# Mutating a minibinder against a Micrococcaceae HEAT repeat-containing protein

Target, a HEAT repeat-containing protein from Micrococcaceae: MESAVRRYGADEVVDWAAGLLAGADPDDAGPDDAGLDGAGKNGVRDIRLLGGSPGWHAYWFRVWGARALLYVWDTTAAPAVVAGLSDDHWRVREMCAKVCRLRDLPEAADELVKLMADGTERVRIAAAKAIGDTCEADAAGPLLAGEFGSLREAAAAAQALDRMEQRLDRRLR

Starting minibinder: SEEKEKEEIEEALDFLQDLLEFYLEENPGNKEAKELLSKIKSIRDNGSSIEDAKKLIYEVAKFIEKVF

Structure prediction before any mutation:
Amino acid sequence: MESAVRRYGADEVVDWAAGLLAGADPDDAGPDDAGLDGAGKNGVRDIRLLGGSPGWHAYWFRVWGARALLYVWDTTAAPAVVAGLSDDHWRVREMCAKVCRLRDLPEAADELVKLMADGTERVRIAAAKAIGDTCEADAAGPLLAGEFGSLREAAAAAQALDRMEQRLDRRLR
Amino acid sequence: SEEKEKEEIEEALDFLQDLLEFYLEENPGNKEAKELLSKIKSIRDNGSSIEDAKKLIYEVAKFIEKVF
């Protein structure tokens, strides 16, 4: 990621990442992919190998676009991130929840609360963490419910409540 | 802190799991990738020490560098 920022500038990398997240064709979109996933050029080569099978591989482009927004950011990407919380593929929803957590997007609160009922454990965990770090007390309900699909999810919810109480200086339990 | 370190480990495992699954979609017969993925899933299901998780992260990272 940082090497692409050095070559192209942060604004151009953000536009490219938000475009990928929104479904743009990576071959049309822009900068050198070498810094996007921290794995260097190997990620770019694999995407190109998959490019001949549209549909089932297209969601990886959206995943990598959202993941890039963990490393570079401008608020112009926020609409794409919030839209990605309802993406058809669970990996996109999870990654967008992680971006919401890091970038503190208050407009995402209602969608993050919905994600606490998501069918995928990793999505529910990412949503719980994002709620804990960024949301107001009125979003705490799903964390307080106490019925979680796994031990990992229960632990994430408990930690999210701890962080939320500390951040808001307020008891929620 | 220990809790921050555990969280960084979970984020690394999420990323490496996604890369292994991405790789296996194009290389479904790769036994090493399947074994590493199984180890990650086992740690996630059963828990692990911080040291064991770091050792696995290192092992998976070496595989990723080799094949990517």
């Amino acid at each position: 990621m940082e090497s692409a920022v050095r070559r192209y500038g942060a604004d151009e990398v953000v536009d490219w990442a938000a475009g990928l997240l929104a479904g743009a064709d990576p071959d049309d979109a822009g900068p050198d992919d070498a810094g996007l996933d921290g794995a260097g050029k190997n990620g770019v080569r694999d995407i190109r190998l998959l490019g001949g099978s549209p549909g089932w591989h297209a969601y990886w482009f959206r995943v990598w676009g959202a993941r890039a927004l963990l490393y570079v950011w401008d608020t112009t990407a926020a609409p794409a991130v919030v839209a990605g919380l309802s993406d058809d593929h669970w990996r996109v929803r999870e990654m967008c929840a992680k971006v919401c957590r890091l970038r503190d997007l208050p407009e995402a609160a209602d969608e993050l609360v919905k994600l606490m009922a998501d069918g995928t454990e990793r999505v529910r965990i990412a949503a719980a963490k994002a709620i804990g770090d960024t949301c107001e007390a009125d979003a705490a309900g799903p964390l307080l419910a106490g019925e979680f699909g796994s031990l990992r999810e229960a632990a994430a919810a408990a930690q999210a409540l701890d962080r939320m109480e500390q951040r808001l200086d307020r008891r929620l339990r | 802190s220990e809790e921050k370190e555990k969280e960084e480990i979970e984020e690394a495992l999420d990323f490496l799991q996604d890369l292994l699954e991405f790789y296996l979609e194009e290389n479904p017969g790769n036994k090493e990738a399947k074994e590493l993925l199984s180890k990650i899933k086992s740690i996630r299901d059963n828990g692990s020490s911080i040291e064991d998780a770091k050792k696995l992260i290192y092992e998976v990272a070496k595989f990723i560098e080799k094949v990517f």

Every structure and binding outcome here came from prediction, and none was measured.

## p.Glu21Asp and p.Phe22Met

The paired p.Glu21Asp and p.Phe22Met change, in the binder's first helix, was predicted to help binding. Asp21 kept the salt bridge that Glu21 had made with target Arg91 and also packed against that arginine. Phe22 had rested on target Leu50 and Trp60, whereas Met22 lay against Trp56, Trp60 and Trp64. Binder Glu7 also picked up a salt bridge to target Lys129.

Flexible methionine may have fitted among the tryptophans better than a rigid ring, but neither mutation was tested alone, so the credit could not be assigned. This mutant became the baseline.

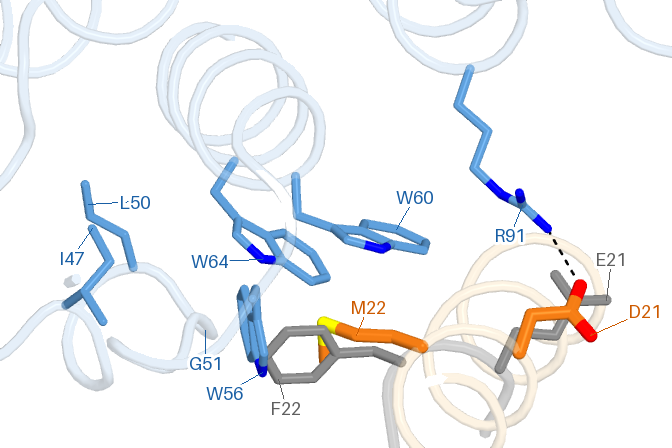
Mutations p.Glu21Asp and p.Phe22Met near target Leu50, Trp56, Trp60, Trp64 and Arg91, with old side chains gray, new ones orange and target residues blue. These views use one predicted model apiece and draw its polar contacts as dashes; the text counts only contacts that most of the models share.

## p.Gln17Ala

With p.Gln17Ala in place, predicted binding fell. Gln17, in the first helix, had only grazed target Arg122, and alanine made no lasting contact. Binder Arg44 gained packing against target Arg152, but binder Asp14 lost its salt bridge to Arg122. The glutamine may have helped position that arginine for Asp14, so even a marginal contact could have mattered. Gln17 stayed.

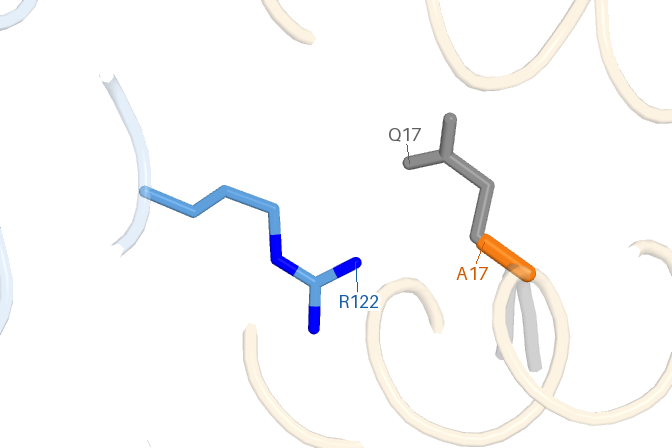
Mutation p.Gln17Ala beside target Arg122.

## p.Glu7Ser

Introduced into the baseline, p.Glu7Ser produced a loss in computed binding. Glu7, early in the first helix, had formed salt bridges with target Arg101 and Lys129, while serine held no steady contact. A short, neutral side chain was presumably a poor partner for those positive charges. The mutation was dropped.

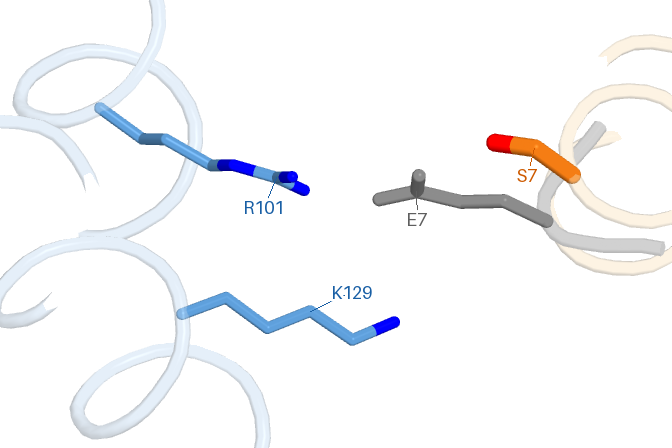
Mutation p.Glu7Ser with target Arg101 and Lys129.

## p.Glu11Arg

The binder bearing p.Glu11Arg badly underperformed the baseline in the predictions. Glu11, one helical turn beyond Glu7, had been salt-bridged to target Lys98. The mutant could not be placed on the target with confidence, so there were no new contacts to read. Repulsion between arginine and lysine was the likely cause, and Glu11 was retained.

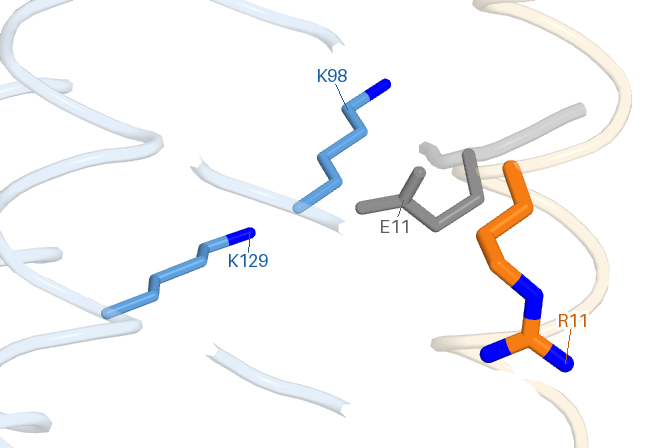
Mutation p.Glu11Arg with target Lys98 and Lys129.

## p.Glu10Pro

Set against p.Glu10Pro, the baseline was predicted to remain the better binder. Glu10 had paired with target Arg152. Proline made no stable contact, and binder Glu7 lost its bridge to target Lys129 too. Besides removing the charge, proline lacks the backbone NH that a helix needs for hydrogen bonding, so it may have distorted the first helix. It was not kept.

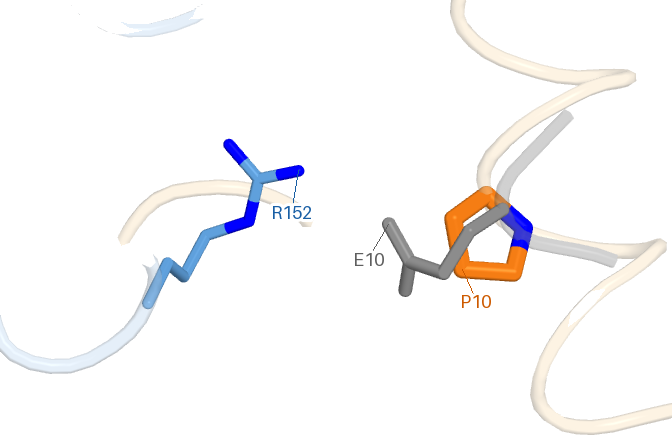
Mutation p.Glu10Pro beside target Arg152.

## p.Asp21Tyr

The prediction for p.Asp21Tyr was that it weakened binding. Asp21 had both packed against target Arg91 and formed a salt bridge with it, whereas tyrosine only brushed it. Aromatic rings can stack on arginine, but here the ring apparently offered nothing to replace the charge pair. Asp21 remained.

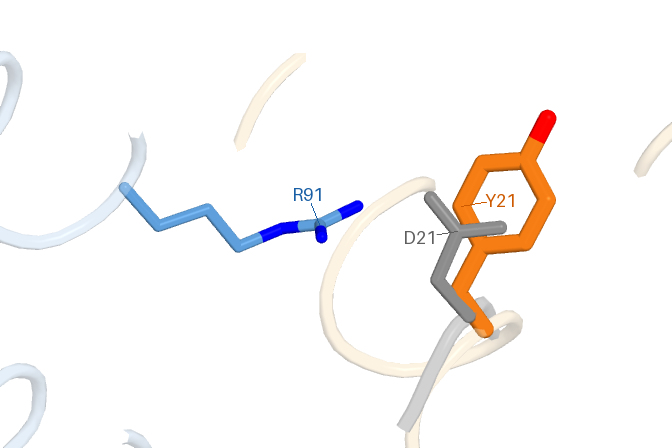
Mutation p.Asp21Tyr beside target Arg91.

## p.Glu7Ser and p.Glu10Gln

The combined p.Glu7Ser and p.Glu10Gln change hurt predicted binding severely. The glutamates had engaged target Arg101, Lys129 and Arg152, and without them no reliable binding arrangement emerged. Ser7 alone had cost less, which suggested that neutralizing position 10 added to the damage, although Gln10 was never tested by itself. Neither mutation was carried forward.

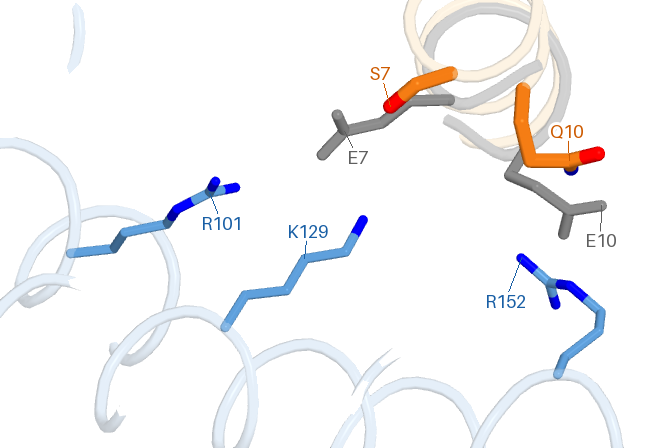
Mutations p.Glu7Ser and p.Glu10Gln with target Arg101, Lys129 and Arg152.

## p.Glu25Phe

With p.Glu25Phe in place, modelled binding dropped. Glu25, near the end of the first helix, had packed against target His57 and Trp60 and hydrogen-bonded to Tyr59 and Trp60. Phenylalanine kept only the His57 contact. Tyrosine and tryptophan carry hydrogen-bond donors, so this aromatic patch seemed to call for an acceptor more than another ring. Glu25 was left in place.

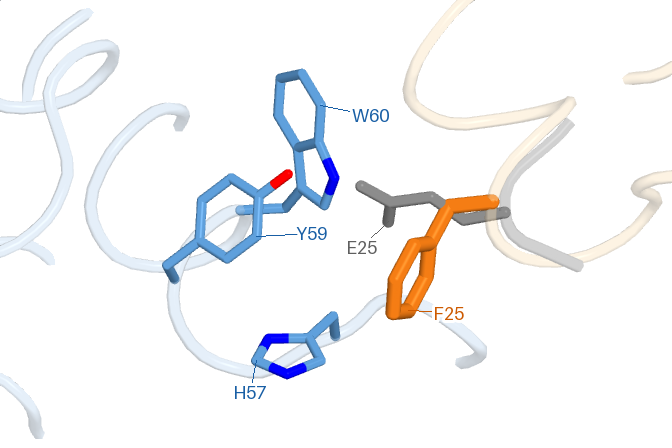
Mutation p.Glu25Phe with target His57, Tyr59 and Trp60.

## p.Glu10Arg

Introducing p.Glu10Arg into the baseline produced a large predicted loss in binding. The glutamate's partner had been target Arg152, and the mutant had no dependable placement on the target. Facing one arginine with another probably turned attraction into repulsion. The baseline was unchanged.

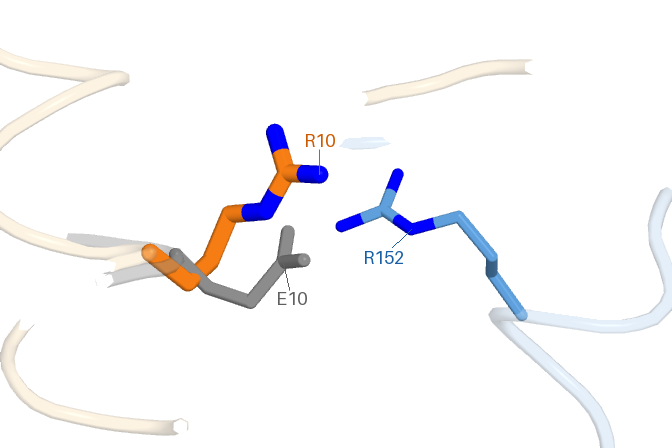
Mutation p.Glu10Arg beside target Arg152.

## p.Glu10Asp

The binder bearing p.Glu10Asp was computed to outperform the baseline. Aspartate preserved the salt bridge to target Arg152 and added one to Lys129, while binder Arg44, in the second helix, gained packing against Arg152. Unlike proline, glutamine or arginine, it kept the negative charge, and being one methylene shorter than glutamate apparently placed that charge where both basic residues could reach it. Asp10 joined the baseline.

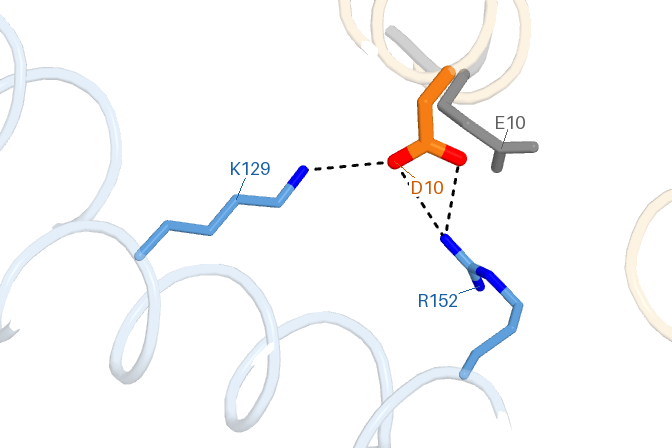
Mutation p.Glu10Asp with target Lys129 and Arg152.

## p.Glu11Lys

Against p.Glu11Lys, the baseline was expected to be the far better binder. In place of the salt bridge from Glu11 to target Lys98, the prediction gave no trustworthy complex. Arginine had done the same here, which pointed to the positive charge, more than either side chain's shape, as the problem. Glu11 stayed.

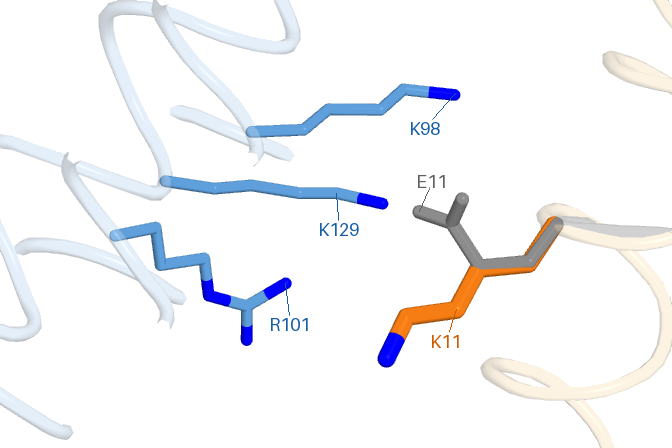
Mutation p.Glu11Lys, laid onto the earlier design's pose, with target Lys98, Arg101 and Lys129.

## p.Glu26Gln

The prediction was that p.Glu26Gln strengthened binding. Glu26, toward the end of the first helix, had rested against Gly55 and Trp56 in a target loop. Glutamine formed a hydrogen bond to the Gly55 backbone, and binder Phe15 and Leu19 gained packing against target Leu49.

An amide can donate a hydrogen bond to a backbone carbonyl, which a charged carboxylate cannot. That plausibly explained the gain, since this acid had had no salt bridge to lose. Gln26 was carried forward.

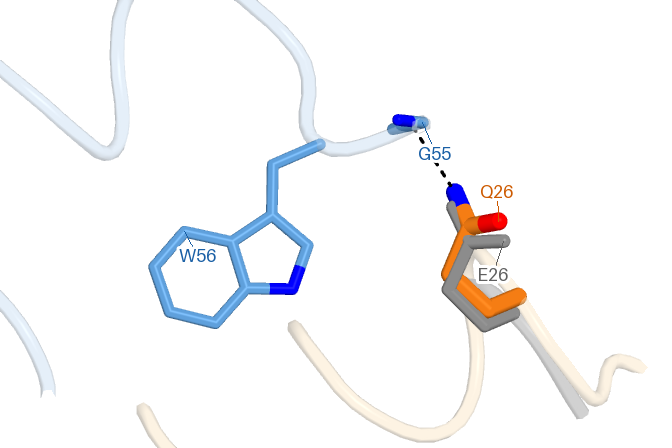
Mutation p.Glu26Gln with target Gly55 and Trp56.

## p.Asp14Asn

The p.Asp14Asn change was predicted to hurt binding greatly. Asp14, midway along the first helix, had formed salt bridges with target Lys98 and Arg122, despite lying near the like-charged target Glu94. Asparagine retained only the packing against Arg122. Binder Asp10 also lost its bridge to target Lys129, and binder Phe15 and Leu19 came away from target Leu49.

Because asparagine is almost the same size as aspartate, the charge was probably what mattered, and its attractions seemed to outweigh any repulsion from Glu94. Asp14 was kept.

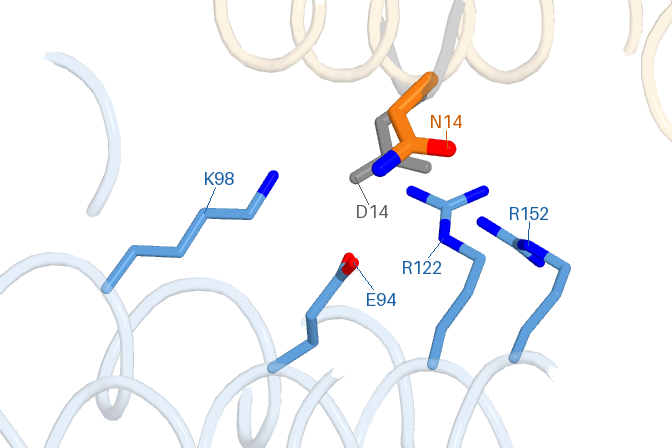
Mutation p.Asp14Asn with target Glu94, Lys98, Arg122 and Arg152.

## p.Glu11Gln and p.Arg44Pro

With p.Glu11Gln and p.Arg44Pro in place, computed binding fell sharply. Glu11 had bridged to target Lys98, and Arg44 had sat close to the like-charged target Arg152. Neither replacement held a steady contact. Binder Asp10 lost its bridges to target Lys129 and Arg152, and binder Phe15 lost contact with target Leu49.

Losing the charge at position 11 may have been responsible, or proline may have disturbed the second helix. The mutant could not separate these effects, and both mutations were discarded.

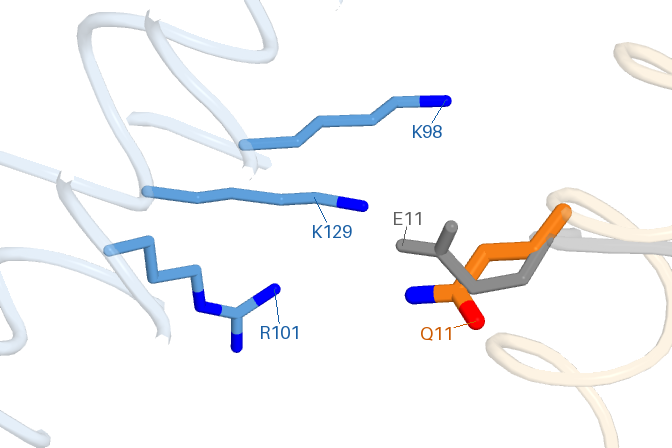
Mutation p.Glu11Gln with target Lys98, Arg101 and Lys129.

## p.Glu7Asn

Placed in the baseline, p.Glu7Asn produced a large loss in modelled binding. Glu7 was by then salt-bridged to target Arg101 alone, and asparagine found no lasting partner. Farther along the helix, binder Phe15 and Leu19 lost their packing against target Leu49. As with serine, a neutral polar group apparently could not stand in for the acid. The mutation was set aside.

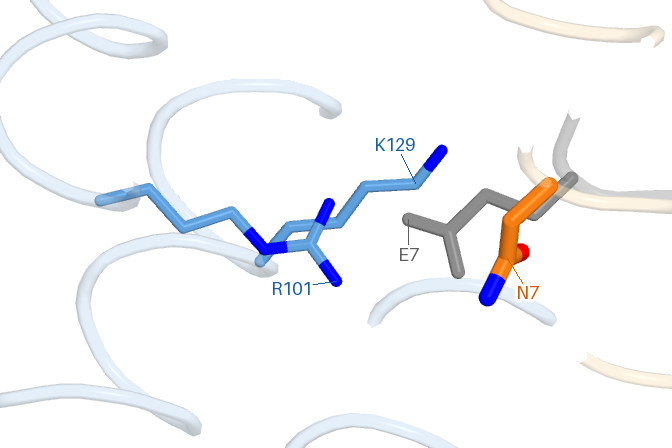
Mutation p.Glu7Asn with target Arg101 and Lys129.

## p.Glu7Asp

The binder bearing p.Glu7Asp was predicted to outperform the baseline. Where glutamate had bridged to target Arg101, aspartate engaged Lys129 as well, and binder Asp14 gained a backbone hydrogen bond with target Arg122. The contrast with similarly sized asparagine suggested that the charge was needed, with the shorter reach then refining the fit. Asp7 was kept.

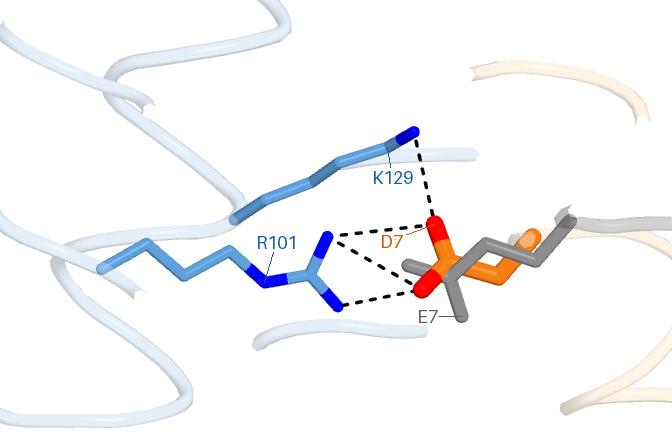
Mutation p.Glu7Asp with target Arg101 and Lys129.

## The resulting design

The best design overall carried p.Glu7Asp, p.Glu10Asp, p.Glu21Asp, p.Phe22Met and p.Glu26Gln. It was predicted to bind far better than the starting design, with a confidently modelled interface.

Final sequence: SEEKEKDEIDEALDFLQDLLDMYLEQNPGNKEAKELLSKIKSIRDNGSSIEDAKKLIYEVAKFIEKVF

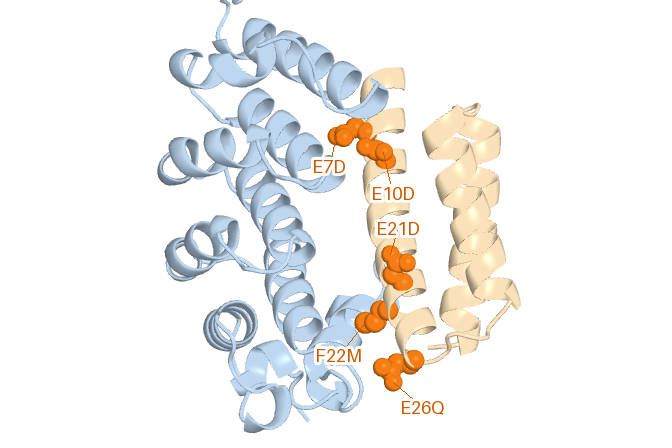
The whole final complex, with the target pale blue, the binder pale orange and side chains that differ from the start as orange spheres.

## What this target wants from a binder

Above all, the predictions favored a stripe of acids along the binder's first helix. Asp7, Asp10, Glu11 and Asp14 met the target's cluster of Lys98, Arg101, Arg122, Lys129 and Arg152, and binder Asp18 and Asp21 continued the stripe to target Arg91. Aspartate was preferred to glutamate at positions 7 and 10, while its advantage at 21 was never isolated. Binder Glu3 and Asp18 made salt bridges but were not varied.

Beside that stripe, the models placed hydrophobic Phe15, Leu19 and Met22 against target Leu49, Trp56, Trp60 and Trp64, though of these only position 22 was mutated. The end of the helix did best with hydrogen-bonding side chains: an acceptor at 25 for target Tyr59 and Trp60, and an amide at 26 for the backbone of target Gly55.

The predictions argued against positive charges at binder positions 10 and 11, neutral replacements for the salt-bridging acids, aromatic rings at 21 and 25, and trimming Gln17 to alanine. Both mutants with proline in a helix also fared worse, although each lost an acid too. Negative charge was favored where it faced a lysine or arginine, and a neutral donor where the partner was backbone.